User: The target is a PPOX class F420-dependent oxidoreductase from unclassified Acidobacteriota, possibly just one domain of it.

Target sequence: MAVKIPQALKKILEDKAYGHVVTFNPAGRPELTMVWMDVDGDELLFNTAEGRRKPDNIRRNPRVIVSVQDRNNPQTYAVFHGKARVTDAGADAHIDKLAKRFLGVEKYPYRQPNEKRVIVRIGVERISGYGWS

Starting nanobody, numbered sequentially along the chain: QVQLQESGGGLVQPGGSLRLSCAASGSSFSIYNMGWYRQDPGKGRELVALIFSGGRIKYAGSVKGRFTISRDNAKNTVYLEMSSLKPEDTAVYYCNAARLDDDDAGIAFWGQGTQVTVSS

Advisor: All the structures and binding outcomes discussed here come from computation, not measurement.

User: Might a binder with asparagine 96 to tryptophan, aspartate 102 to tryptophan, aspartate 103 to valine and alanine 108 to valine be expected to bind more poorly?

Advisor: Yes, far poorer binding is expected, with no reliable pose. Valine cannot reproduce binder Asp103's salt bridge to target Lys54 or hydrogen bond to Thr33. The tryptophans may also crowd the interface, but no mutation can be blamed individually.

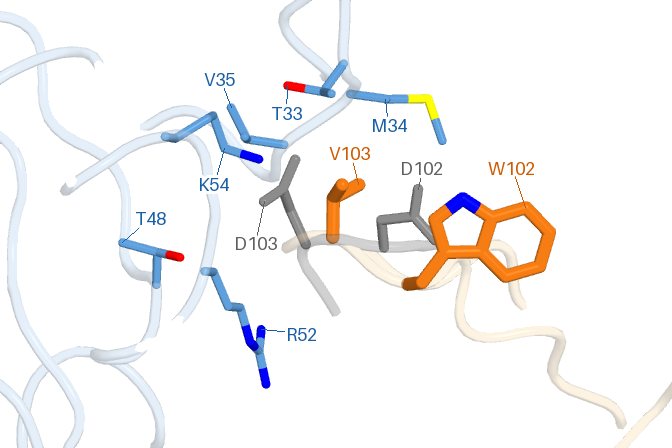
Aspartate 103 to valine and aspartate 102 to tryptophan near target Thr33, Arg52 and Lys54, with old side chains gray, new ones orange and target residues blue. Each close-up shows one of several predicted models, with close polar atoms joined by dashes; the text follows the consensus of the predictions, so the two can differ.

User: If we make leucine 100 to alanine, aspartate 103 to proline, aspartate 104 to asparagine and alanine 105 to proline, do we lose affinity?

Advisor: Yes, predicted affinity falls sharply, and no dependable pose emerges. The binder's CDR3 loop gives up charges that pair with target Arg52, Lys54 and Arg117, and the prolines may distort it.

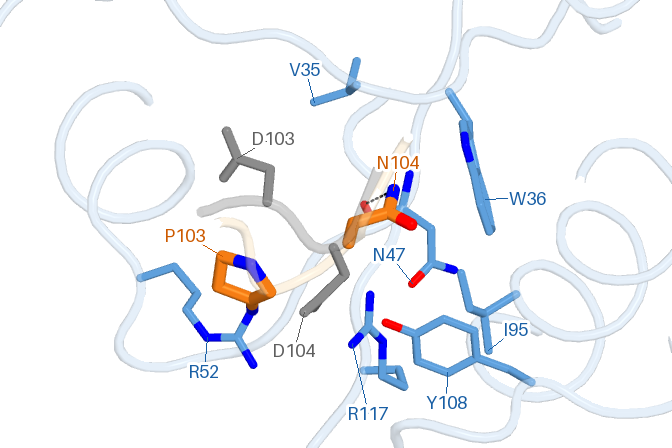
Aspartate 103 to proline and aspartate 104 to asparagine, with target Trp36, Arg52 and Arg117.

User: Imagine serine 28 to threonine, isoleucine 31 to serine, arginine 99 to serine and aspartate 103 to glycine. How would affinity compare?

Advisor: It is predicted to be lower than the incumbent's. Only position 103 steadily touches the target. Glycine there makes a backbone hydrogen bond to target Arg117 but abandons Thr33, Val35 and Lys54. Binder Asp104 also loses its salt bridge to target Arg117, so weaker charge pairing is a plausible cause.

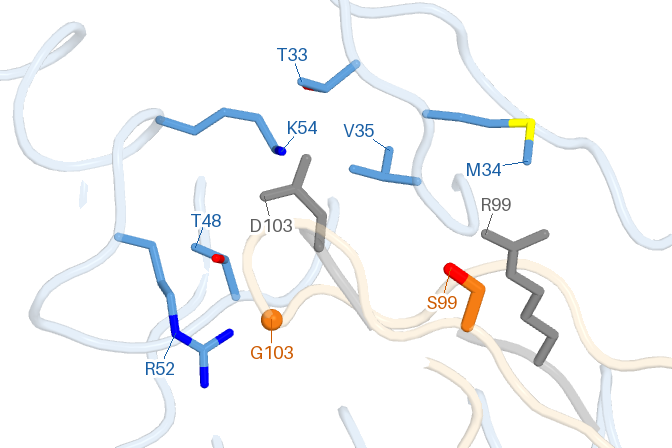
Aspartate 103 to glycine and arginine 99 to serine, with target Thr33, Val35 and Lys54.

User: What happens to binding if we go with arginine 56 to glutamine and aspartate 104 to leucine?

Advisor: Modelled binding gets weaker. Binder Leu104 lies against target Trp36, Asn47 and Ile95, which apparently does not repay the lost salt bridges to Arg52 and Arg117. In CDR2, Gln56 only grazes target Gln112, where arginine made a hydrogen bond.

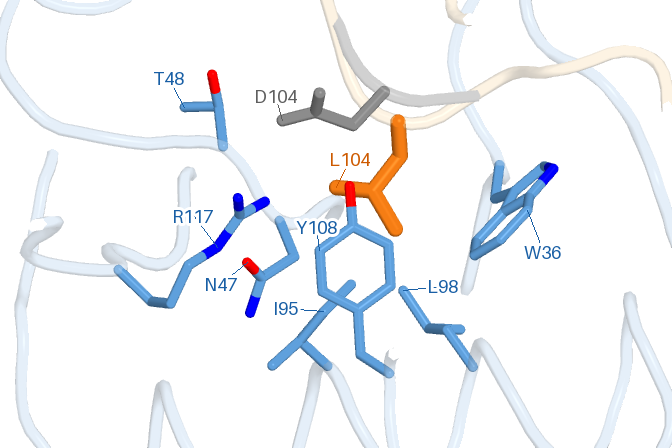
Aspartate 104 to leucine, with target Trp36, Asn47, Ile95 and Arg117.

User: What consequence do phenylalanine 52 to tyrosine and glycine 106 to alanine have?

Advisor: Predicted binding becomes stronger, making this the incumbent. Binder Tyr52 keeps an aromatic ring against target Tyr110. Binder Ala106 loses a backbone hydrogen bond to target Tyr18, but keeps the one to Trp36 and now packs against that residue. Its methyl group may fill a small gap and steady the loop, though either mutation could be responsible.

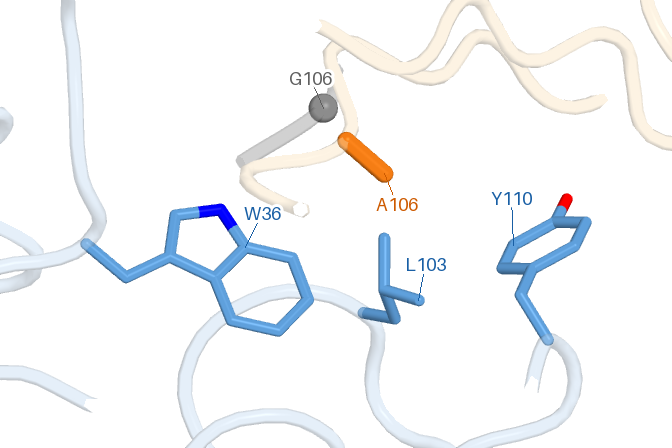
Glycine 106 to alanine, with target Trp36, Leu103 and Tyr110.

User: Might leucine 50 to tryptophan, lysine 58 to phenylalanine, aspartate 102 to tryptophan and alanine 106 to isoleucine weaken binding?

Advisor: Yes, much weaker binding is expected, without a credible pose. Larger side chains at binder positions 50 and 106 may not fit against target Tyr110 and Trp36. Phenylalanine also cannot replace binder Lys58's hydrogen bond to the backbone of target Pro109.

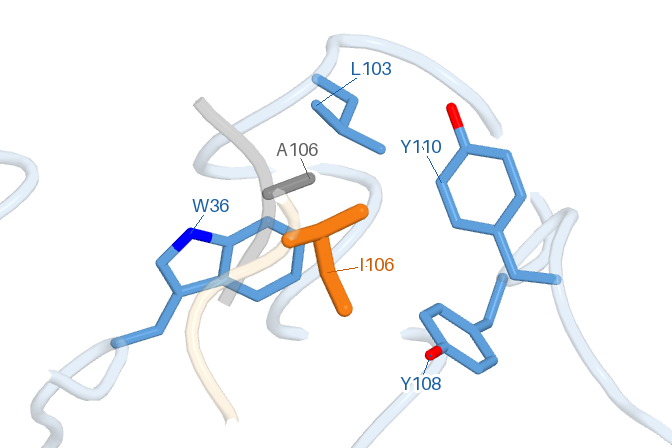
Alanine 106 to isoleucine, with target Trp36, Leu103 and Tyr110.

User: If we make leucine 100 to asparagine and aspartate 102 to glutamate, do we lose affinity?

Advisor: No, predicted affinity is about the same, and the incumbent stays. Binder Asn100 still rests on target Tyr110. Binder position 102 bonds to target Arg52 through its backbone, which may explain why a longer side chain is tolerated.

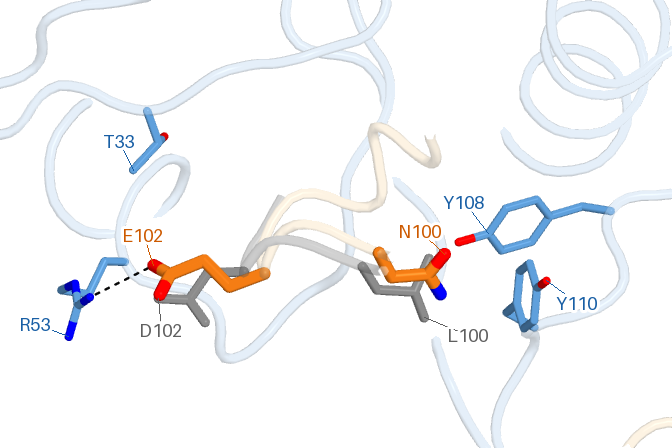
Aspartate 102 to glutamate and leucine 100 to asparagine, with target Thr33, Arg53 and Tyr110.

User: Imagine tyrosine 52 to serine, arginine 56 to glycine, leucine 100 to methionine and aspartate 103 to asparagine. How would affinity compare?

Advisor: Computed affinity is far lower, and the pose is uncertain. The binder loses an aromatic partner for target Tyr110 and the charge facing target Lys54, either of which could contribute.

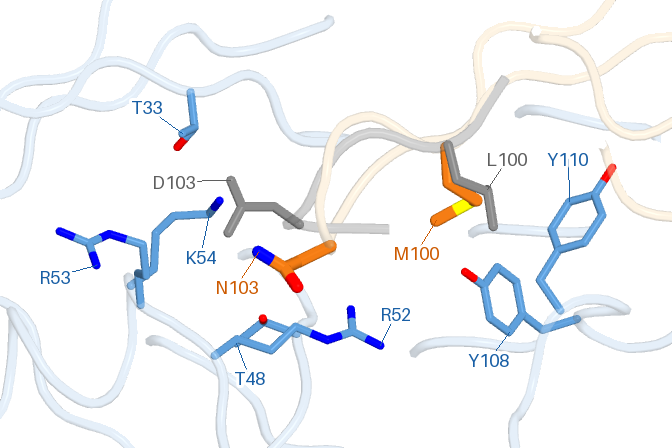
Aspartate 103 to asparagine and leucine 100 to methionine, with target Thr33, Lys54 and Tyr110.

User: What happens with lysine 58 to glutamine, asparagine 96 to aspartate, aspartate 101 to phenylalanine and aspartate 103 to tyrosine?

Advisor: Predicted binding improves, and all these mutations carry forward. Binder Tyr103 packs against target Tyr110 and Gln112, while its backbone bonds to Tyr108 and Arg117. Binder Asp104 now pairs with target Lys54 as well as Arg52 and Arg117, so the charge at 103 appears dispensable when the loop rearranges. Binder Phe101 offers target Met34 a hydrophobic neighbor, Gln58 keeps the bond to target Pro109, and Asp96 hardly touches the target. The credit cannot be divided.

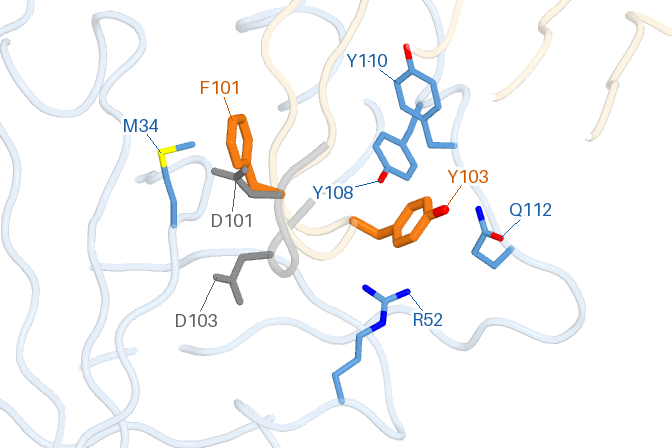
Aspartate 103 to tyrosine and aspartate 101 to phenylalanine, with the old binder laid onto the new pose near target Met34, Tyr110 and Gln112.

User: What consequence do leucine 50 to phenylalanine, aspartate 96 to tryptophan, alanine 106 to tyrosine and isoleucine 107 to leucine have?

Advisor: Modelled binding becomes much weaker, with no trustworthy pose. Binder Leu50 already sits against target Pro109 and Tyr110, and binder Ala106 against target Trp36, so the added rings may overfill these spaces.

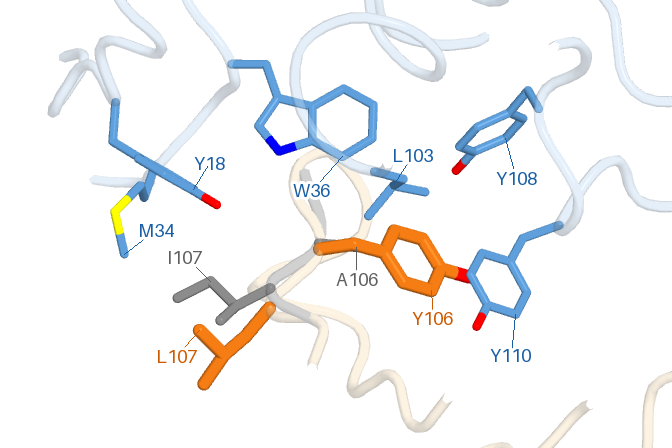
Alanine 106 to tyrosine and isoleucine 107 to leucine, with target Tyr18, Trp36 and Tyr110.

User: Might tyrosine 103 to threonine with aspartate 104 to glycine be expected to bind more poorly?

Advisor: No, binding should be similar, so the incumbent remains. The salt bridges from binder position 104 vanish, but its backbone now bonds to target Tyr108. Binder Thr103 bonds to the backbone of target Met34 and nestles against Val35 and Thr48. These contacts may compensate.

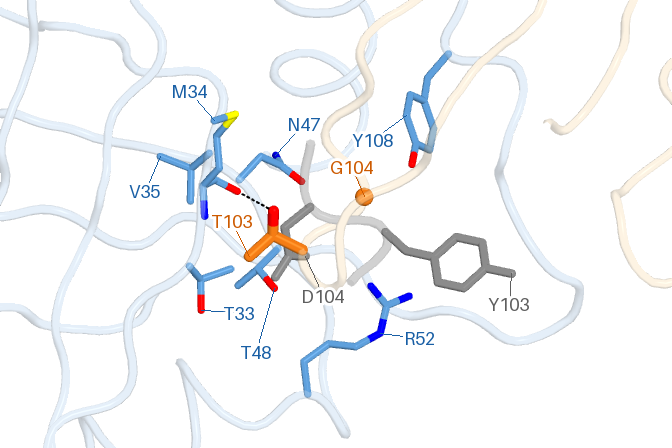
Tyrosine 103 to threonine and aspartate 104 to glycine, with the old binder laid onto the new pose near target Met34, Val35, Thr48 and Tyr108.

User: If we make glycine 54 to aspartate, arginine 99 to glutamate, leucine 100 to isoleucine and aspartate 104 to glutamate, do we lose affinity?

Advisor: No, we gain predicted affinity, and this becomes the incumbent. Binder Glu104 keeps salt bridges to target Arg52 and Lys54, though not Arg117, and adds packing on Val35 and a backbone hydrogen bond with Trp36. Its extra length may let the loop settle better. Binder Ile100 stays on target Tyr110, now joined by binder Ala106. Binder Asp54 and Glu99 make no lasting contact, but could help indirectly.

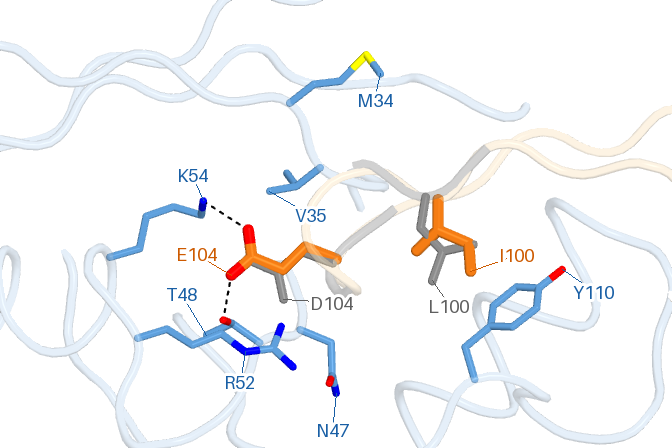
Aspartate 104 to glutamate and leucine 100 to isoleucine, with target Val35, Arg52, Lys54 and Tyr110.

User: Imagine alanine 98 to threonine and phenylalanine 101 to tyrosine. How would affinity compare?

Advisor: It is predicted to be lower. Binder Thr98 gains a hydrogen bond and packing with target Tyr110, while binder Ala106 loses touch with that ring. Binder Tyr101 still meets target Met34. The contacts do not clearly explain the decline.

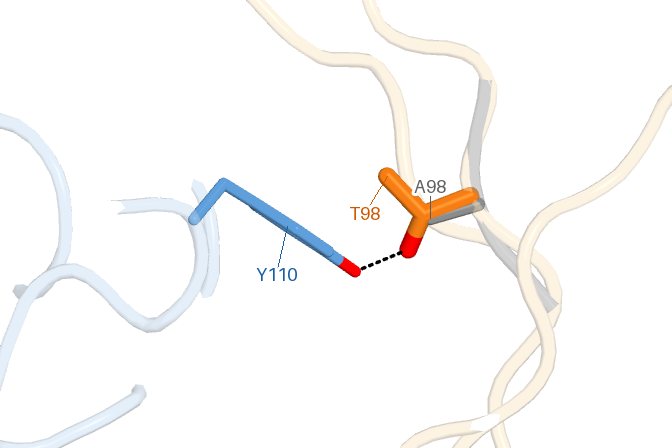
Alanine 98 to threonine, with target Tyr110.

User: What happens with tyrosine 52 to proline and alanine 106 to glutamate?

Advisor: Modelled binding gets far weaker. Binder Pro52 lets go of target Tyr110 and Gln112, and binder Arg56 and Gln58 lose their hydrogen bonds, suggesting that CDR2 loosens. Binder Glu106 gains a hydrogen bond to target Tyr108, but its charge may be costly among aromatic rings.

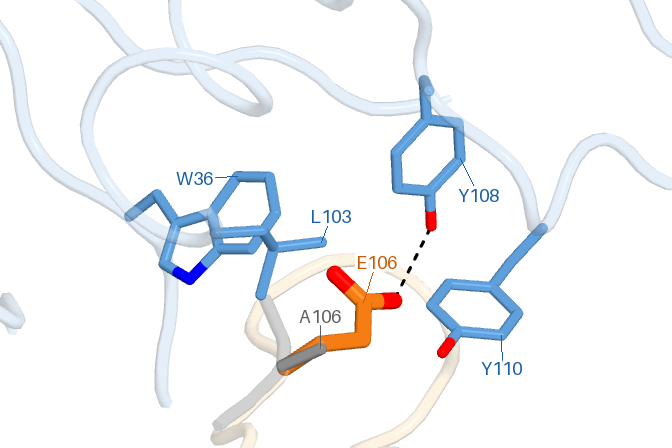
Alanine 106 to glutamate, with target Trp36, Tyr108 and Tyr110.

User: What consequence do tyrosine 52 to phenylalanine and isoleucine 100 to leucine have?

Advisor: Predicted binding becomes weaker. Both restored residues still touch target Tyr110, but binder Phe52 lacks the hydroxyl that reaches target Gln112 in the incumbent. The binder's bonds to the backbones of target Pro109 and Leu103 also go. The hydroxyl may matter, although it is not tested alone.

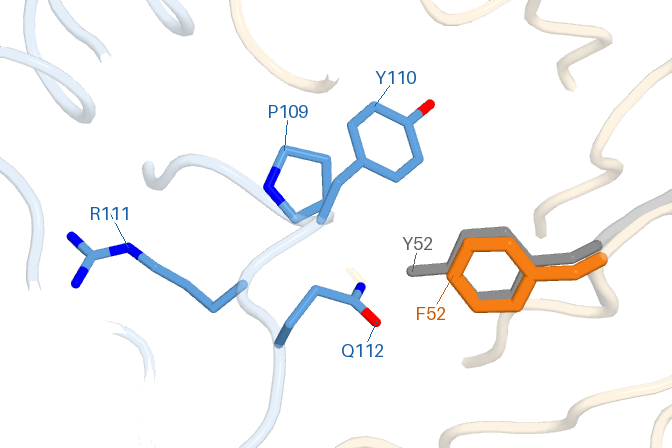
Tyrosine 52 to phenylalanine, with target Pro109, Tyr110 and Gln112.

User: Might tyrosine 52 to leucine, aspartate 102 to glutamate, glutamate 104 to tyrosine and alanine 106 to valine weaken binding?

Advisor: Yes, a large loss is expected. Binder Tyr104 packs broadly but cannot form salt bridges with target Arg52 and Lys54. Binder Leu52 drops the bond to target Gln112, and binder Glu102 the one to target Arg52. Extra packing, including binder Val106 on target Leu103, apparently cannot make up for them.

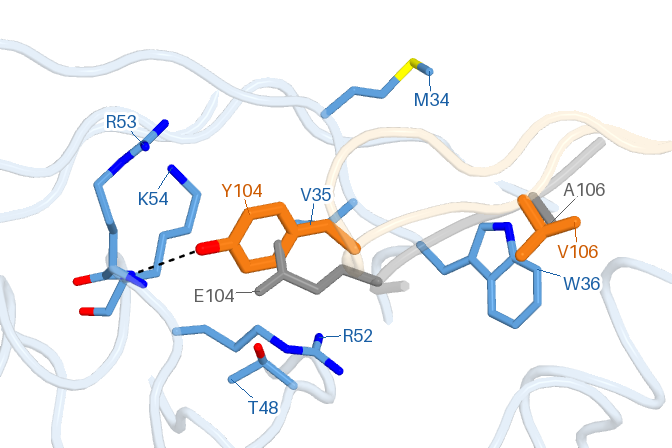
Glutamate 104 to tyrosine and alanine 106 to valine, with target Trp36, Arg52 and Lys54.

User: If we make phenylalanine 101 to tyrosine and tyrosine 103 to methionine, do we lose affinity?

Advisor: Yes, predicted affinity falls. Binder Met103 still touches target Tyr110 and Gln112, but its backbone bond to Arg52 disappears, as does binder Glu104's salt bridge to that arginine. Binder Tyr101 remains on target Met34 and may share the blame, since both designs carrying it fare worse.

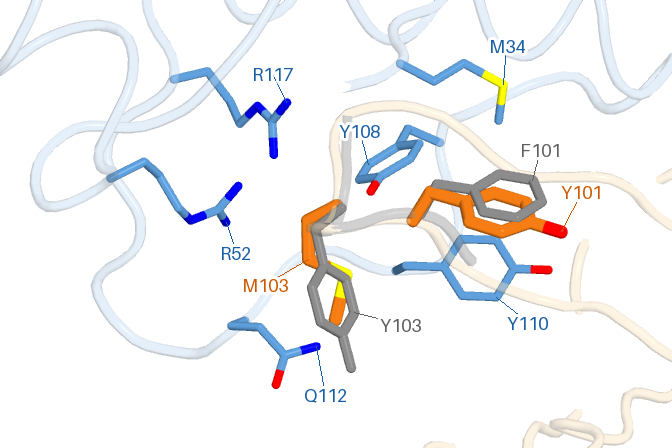
Tyrosine 103 to methionine and phenylalanine 101 to tyrosine, with target Met34, Arg52, Tyr110 and Gln112.

User: Which design is best overall, and what does this target want?

Advisor: The best comes from round twelve and includes the mutations from rounds five and nine. It is predicted to bind far better than the start, with a confidently modelled interface.

Its sequence is: QVQLQESGGGLVQPGGSLRLSCAASGSSFSIYNMGWYRQDPGKGRELVALIYSDGRIQYAGSVKGRFTISRDNAKNTVYLEMSSLKPEDTAVYYCDAAEIFDYEAAIAFWGQGTQVTVSS

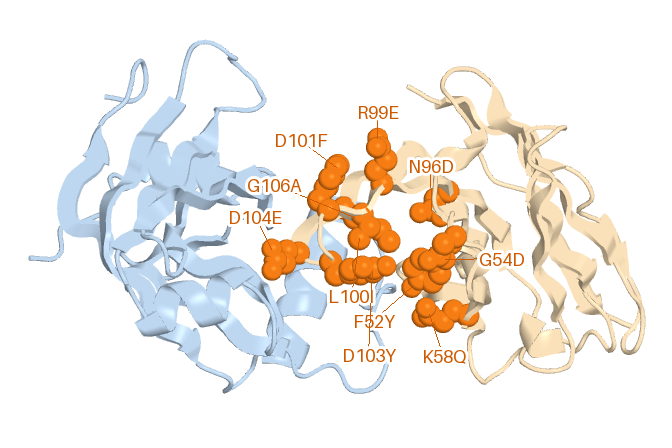
The final complex, with the target pale blue, the binder pale orange and side chains that differ from the start as orange spheres.

The predictions favor surrounding target Tyr110 with hydrophobic and aromatic side chains: binder Leu50, Tyr52, Ile100, Tyr103 and Ala106. Polar groups on binder Tyr52, Arg56 and Gln58 reach target Gln112 and Pro109, while the binder's framework holds target residues 103 to 106.

In CDR3, they favor phenylalanine at 101 against target Met34, glutamate at 104 facing target Arg52 and Lys54, and small alanines at 105 and 106 against target Trp36. The loop's backbone bonds extensively to the target, so its shape probably matters as much as its charge.

They disfavor designs with bulky additions at binder positions 50, 96 or 102, anything larger than alanine at 106, no aromatic ring at 52, large uncharged residues at 104, or prolines in the contacting loops. Because every round combines mutations, these preferences are inferences rather than isolated effects.